Designing a nanobody against a DUF2249 protein

The nanobody covers a patch of its target, a DUF2249 domain-containing protein from Carboxydocella, where a helix bearing acidic side chains lies beside two strands and the turn between them.

Target sequence: MSDWQVDLRNLHGQKKVERVKEVVSQVGPVDTLNIVFDRVDPVFTDEVVDILEENGFAWQPKGSEEGYYIQARRLH

Starting nanobody: EVQLQASGGGLVQPGGSLRLSCAASGITSILDFMSWYRQAPGKQREVVATILISGRKSYQDSVEGRFTISRDMAKNTVYLQMNSLKPEDTAVYFCNAFVSTEGHKEYWGQGTQVTVSS

Here is the predicted structure of the unmutated complex.
Amino acid sequence: MSDWQVDLRNLHGQKKVERVKEVVSQVGPVDTLNIVFDRVDPVFTDEVVDILEENGFAWQPKGSEEGYYIQARRLH
Amino acid sequence: EVQLQASGGGLVQPGGSLRLSCAASGITSILDFMSWYRQAPGKQREVVATILISGRKSYQDSVEGRFTISRDMAKNTVYLQMNSLKPEDTAVYFCNAFVSTEGHKEYWGQGTQVTVSS
């Protein structure tokens, strides 16, 4: 069981999407993936959620005064 | 200031149903998502269901198929329809909202007790 983090705050444009796709291909069963966003963008959030669901992840958005992220876990 | 008012809890028998409501007021910016959490005695608070502003929904594995999150955009209200309730669903249920502004803010409602017991 491993914890993965993808930090999108240092990426721009389509590189964000490319990075998410790259990492989801590497995350194994029962691993946890945290995706950190630079801001809330509903269209981009849905795009990320599409990628997660297509790759068999359950997902949950989380928020705090420190930021916005999605916590995901591969279902198998 | 955003305020969340949760209601609809109660005592039900196993197999019963309840509908929780969470009304949001004081919204002056975009409400990015709303979630239901629950906390059973001696346990950590856990997410049960979430609905994004886009309408997408996410559920905890143990409730998927039994619980349904929905919303009424005109009333800024989110519902949790809980069917086929089990004793394991006994907990205080909290609604949560995350609001997008210049600074991200998380808001919590008061808890509402759900007790499933024969």

At the outset, the binder's CDR2 spans the helix and the strand around target Trp59, while CDR1 and CDR3 meet near target Tyr68. Residues are numbered sequentially along each chain, without an antibody scheme. Each candidate carries mutations in the incumbent, the best binder so far. All structures and outcomes are computed predictions, so experiments might show something different.

Does S54E leave predicted binding unchanged? No, it goes down. The binder's Ser54 in CDR2 hydrogen-bonds to target Asp46. Glutamate loses that bond, rests against target Pro42 and brings a negative charge close to the aspartate. Repulsion probably contributes, even though binder Arg56 gains a salt bridge to that same aspartate.

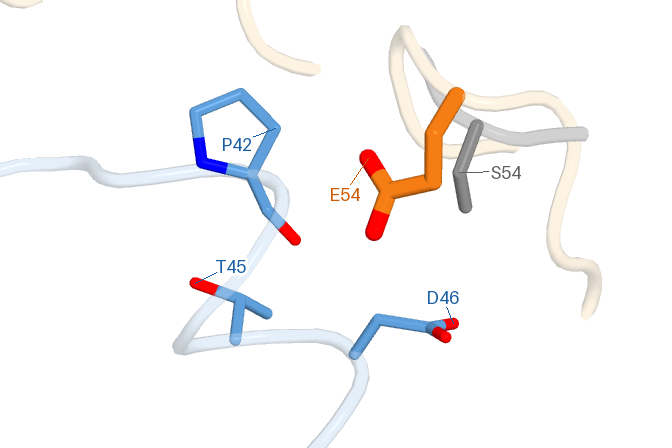
S54E beside target Pro42 and Asp46, with the old side chain gray, the new one orange and target residues blue. Only one of the repeated predictions is pictured each time, with dashes for its possible hydrogen bonds; the discussion ignores those that don't recur across predictions.

Would H104L tighten or loosen the modelled grip? Tighten it, making this candidate the incumbent. In CDR3, histidine touches target Gly67, while leucine also reaches target Glu65. Elsewhere, binder Ser58 gains a hydrogen bond to target Gln60, and binder Phe98 meets target Ser64. The loop may sit better against the turn.

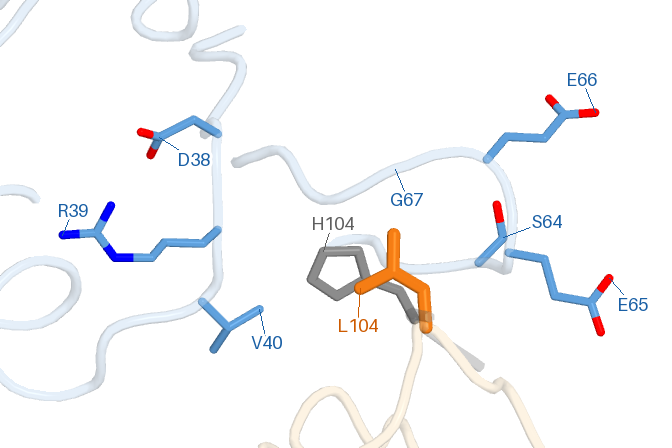
H104L near target Ser64, Glu65 and Gly67.

Tighter or looser predicted binding after R56K/S58D/F98W? Far looser. In the incumbent, Arg56 forms salt bridges with target Asp50 and Glu53, Ser58 bonds to the backbone of target Trp59, and Phe98 in CDR3 lies against target Tyr68. The candidate cannot be placed reliably on the target, and no single mutation can be blamed.

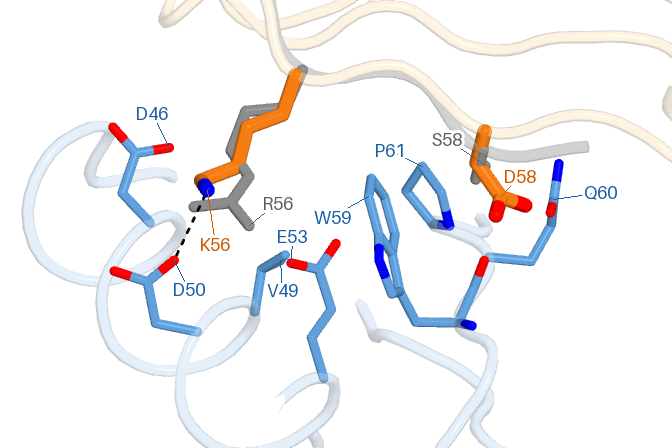
R56K and S58D near target Asp50, Glu53 and Trp59.

Relative to the incumbent, is I53Y/V99L/L104H expected to bind more tightly or more loosely? Much more loosely. Binder position 53 touches target Pro42 either way, and binder position 99 makes no lasting contact. Restoring histidine gives up the contact with target Glu65 and reverses the earlier gain, though the contacts do not explain so large a fall.

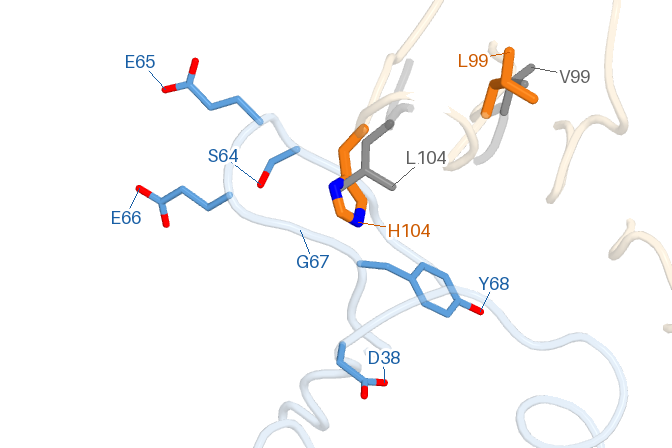
L104H and V99L with target Glu65, Gly67 and Tyr68.

Is D32Y bad news for binding? Yes, predicted binding suffers badly. Asp32 in CDR1 touches target Val40, and tyrosine keeps this contact while adding hydrogen bonds to target Thr45 and Tyr68. However, binder Phe33 and Phe98 lose target Lys62 and Ser64 respectively, and binder Asp61 loses its salt bridge to target Arg73. These losses may outweigh the local gains.

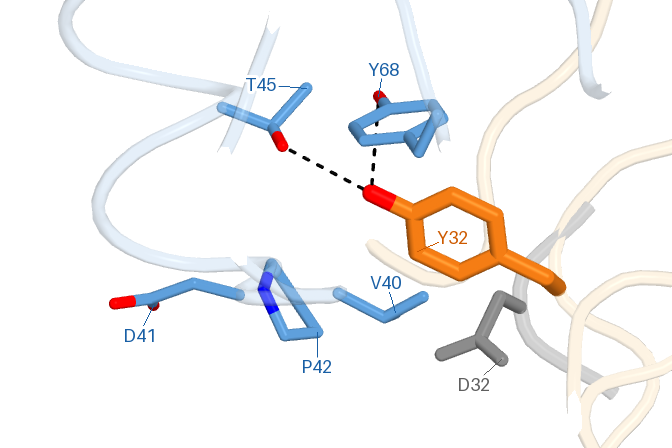
D32Y near target Val40, Thr45 and Tyr68.

Does S54Y/S58W/L104R leave computed binding unchanged? No, it drops steeply. Bulky rings replace the serines that bond to target Asp46, Trp59 and Gln60, and arginine replaces the leucine at the target's turn. Crowding is plausible, but no dependable bound arrangement emerges to show the cause.

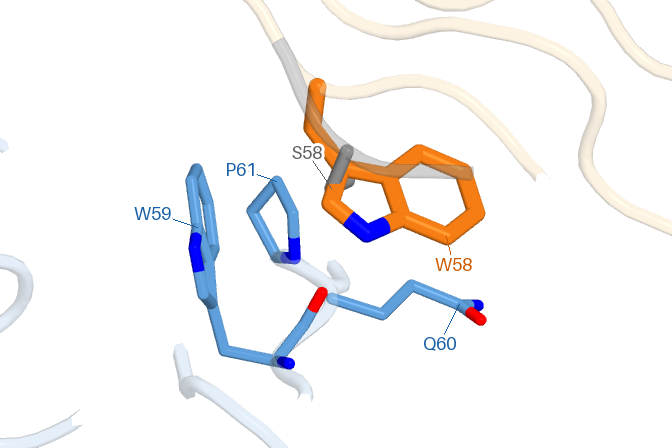
S58W beside target Trp59, Gln60 and Pro61.

Would S58T tighten or loosen the predicted hold? Neither, most likely, so the incumbent stays. Threonine keeps serine's packing and backbone hydrogen bond with target Trp59 but drops the bond to target Gln60. A small hydroxyl side chain seems to suit this strand, and the lost bond appears dispensable.

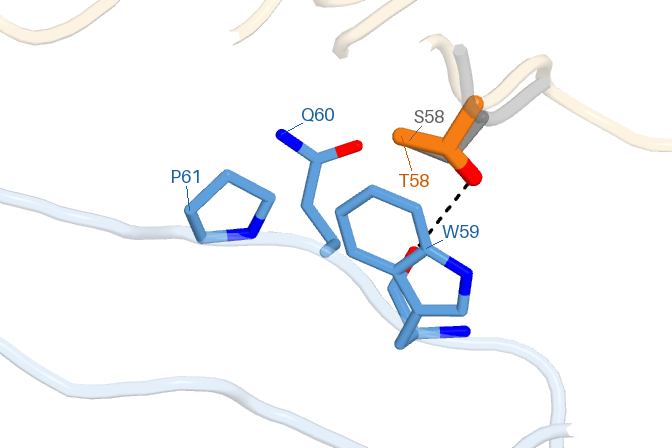
S58T beside target Trp59 and Gln60.

Tighter or looser in the model after R56M? Much looser. Methionine still touches target Asp46 and Val49, but it loses arginine's salt bridges to target Asp50 and Glu53 and its contact with target Trp59. Although other contacts also change, the likeliest reading is that this acidic helix needs a positive partner.

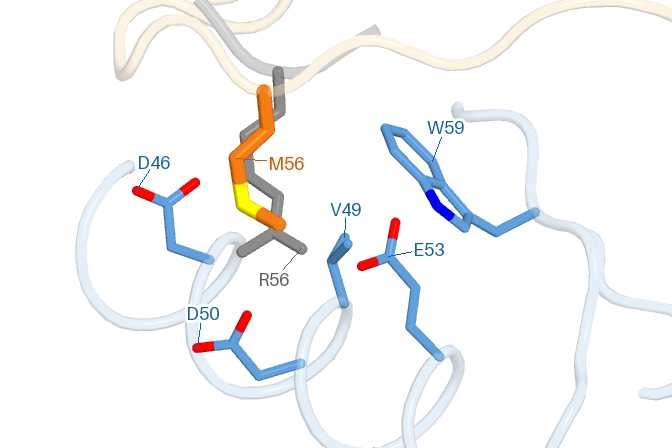
R56M near target Asp46, Asp50 and Glu53.

Compared with the incumbent, is D32Y/S54W/S58T predicted to be a tighter or a looser binder? Tighter, and all three mutations carry forward. Like serine, binder Trp54 hydrogen-bonds to target Asp46, but its broad ring also covers target Val40, Pro42 and Thr45. The nanobody shifts, so that its Arg56 gains a salt bridge to target Asp46 and its Ile53 leaves target Pro42. Binder Tyr32 now touches only target Val40, and binder Thr58 keeps the backbone bond. Since D32Y alone hurts and S58T alone is neutral, the tryptophan may matter, but it is not tested by itself and the gain belongs to the combination.

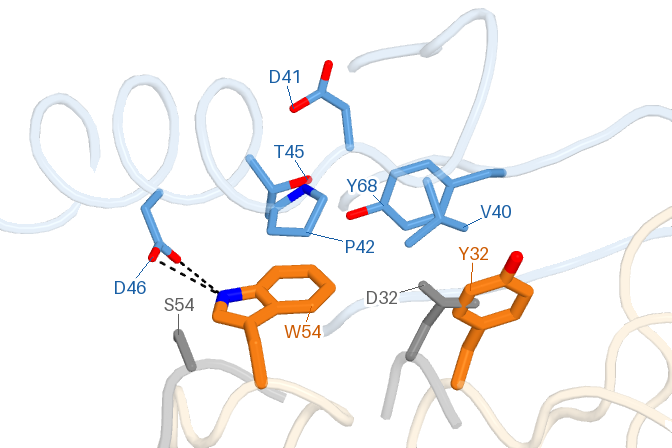
S54W and D32Y near target Val40, Pro42, Thr45 and Asp46.

Is V99L/T101D/K105R bad news for predicted binding? Yes, it weakens. None of these CDR3 positions holds a steady contact before or after, so the effect may come through loop shape. Nearby, binder Leu104 loses target Gly63 and Tyr68, while binder Phe98 trades target Lys62 for Tyr68. The contacts give no clear cause.

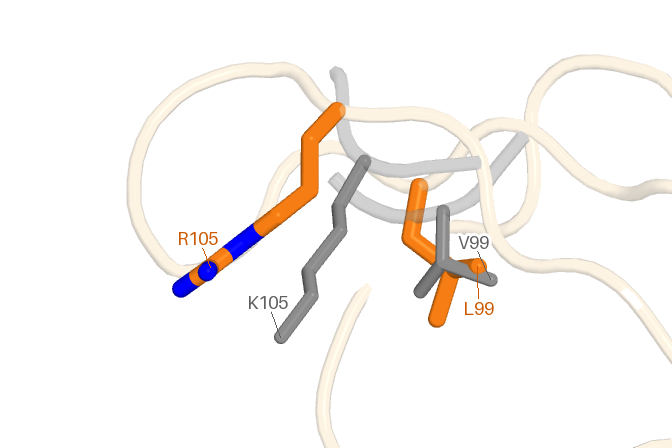
K105R and V99L, with no target residue close enough to draw.

Does F33A/W54L/F98S leave modelled binding unchanged? No, it falls sharply, and no trustworthy complex emerges. The incumbent's Phe33 lies on target Pro61, Lys62 and Tyr68, its Trp54 on the helix, and its Phe98 on target Lys62 and Gly63. Removing these rings together probably strips away too much packing surface.

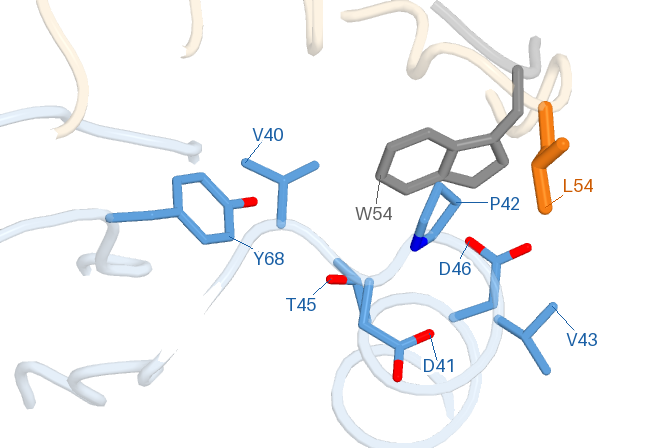
W54L near target Val40, Pro42 and Asp46.

Would Y32D/W54S/L104H tighten or loosen the expected grip? Loosen it greatly. These reversions restore the starting binder apart from Thr58. Serine keeps the bond to target Asp46 without tryptophan's broad packing, and binder Arg56 loses its bridge to that aspartate. Binder position 104 moves from target Gly63 and Tyr68 to Glu65 and Gly67, while binder position 32 stays on target Val40. The loss is consistent with undoing both earlier gains.

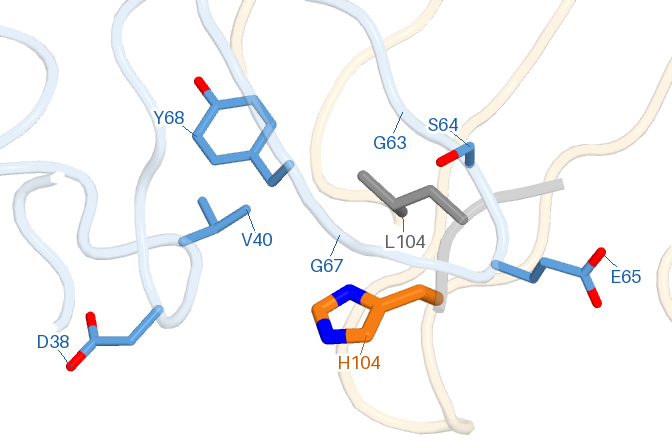
L104H near target Gly63, Glu65, Gly67 and Tyr68.

Tighter or looser computed binding after S29G/I53N/E106S? Tighter, and this candidate becomes the incumbent. None of the replaced residues, one in each CDR, steadily contacts the target, and afterward only binder Ser106 grazes target Gly63. Binder Phe98 moves from target Lys62 onto Ser64 and Tyr68. Loop adjustment or less negative charge near an acidic target might help, but the contacts do not settle it.

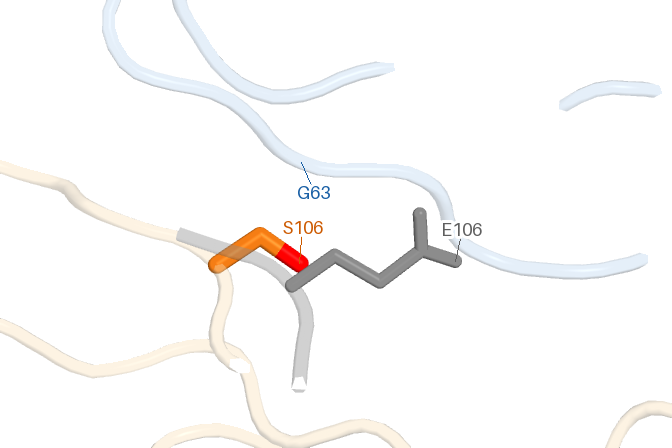
E106S near target Gly63.

Against the incumbent, is Y32Q/R56Q/L104F a tighter or a looser binder? Far looser, by prediction. Binder Gln32 still touches target Val40, and binder Phe104 adds target Tyr68. Neutral Gln56, however, loses arginine's salt bridges to target Asp46, Asp50 and Glu53. That loss is a likely contributor given R56M, though it is not isolated here.

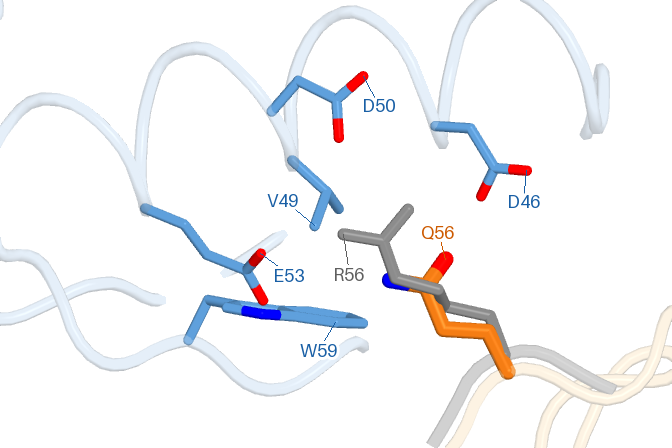
R56Q near target Asp46, Asp50 and Glu53.

Is T58D bad news for binding? Yes, predicted binding suffers severely, with no reliable placement on the target. The incumbent's Thr58 bonds to the backbone of target Trp59 and rests against target Gln60. Aspartate lacks its hydroxyl donor and may put a negative charge too near the acidic helix.

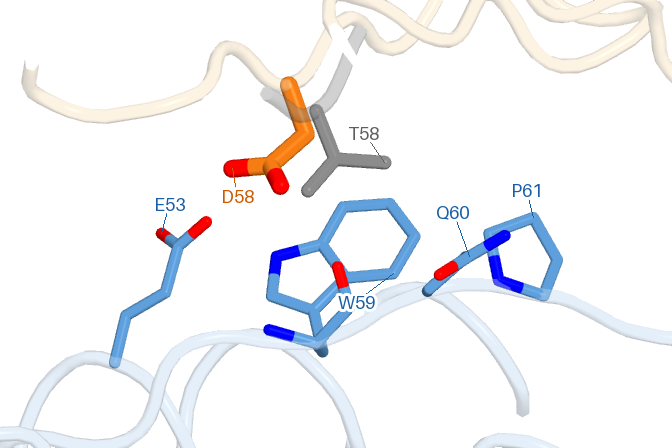
T58D near target Glu53, Trp59 and Gln60.

Does L104Q leave predicted binding unchanged? Yes, essentially, so leucine stays. Glutamine exchanges leucine's contact with target Gly67 for a hydrogen bond to the backbone of target Ser64. The turn apparently accepts either a polar or a nonpolar partner.

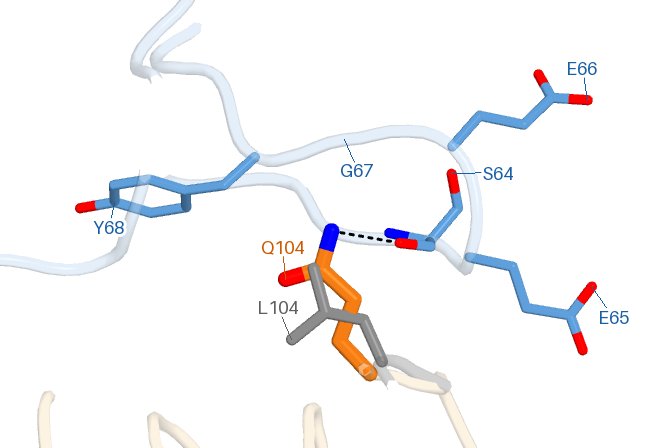
L104Q near target Ser64 and Gly67.

The best design overall carries S29G/D32Y/I53N/S54W/S58T/H104L/E106S. It is predicted to bind far better than the starting nanobody, with a confidently modelled interface.

Final nanobody: EVQLQASGGGLVQPGGSLRLSCAASGITGILYFMSWYRQAPGKQREVVATILNWGRKTYQDSVEGRFTISRDMAKNTVYLQMNSLKPEDTAVYFCNAFVSTEGLKSYWGQGTQVTVSS

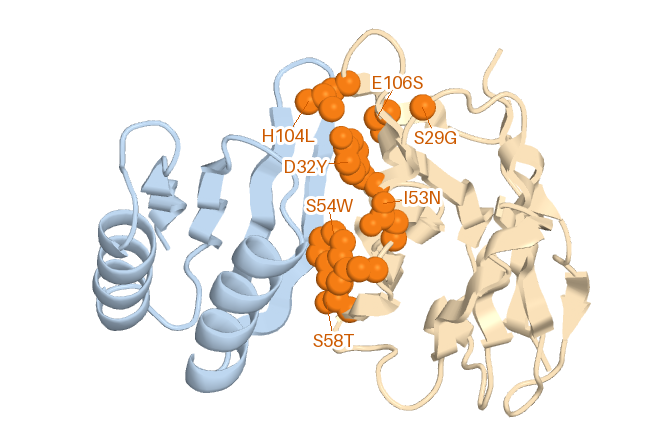
The final complex, with the target pale blue, the binder pale orange and side chains that differ from the start as orange spheres.

What does this target want from a binder? The predictions favor an interface centered on CDR2, with arginine at binder position 56 facing target Asp46, Asp50 and Glu53, and serine or threonine at binder position 58 bonding to the backbone of target Trp59. They favor binder Trp54 across the start of the helix, at least alongside Tyr32 and Thr58. The binder's Phe33 and Phe98 supply aromatic packing on the strands, though neither is tested alone, and its position 104 does well with leucine or glutamine.

The predictions argue against acidic side chains at binder positions 54 and 58, removing the charge at 56, and stripping the aromatic rings together. They also caution against judging a mutation by its new hydrogen bonds alone, because contacts elsewhere can be lost in exchange.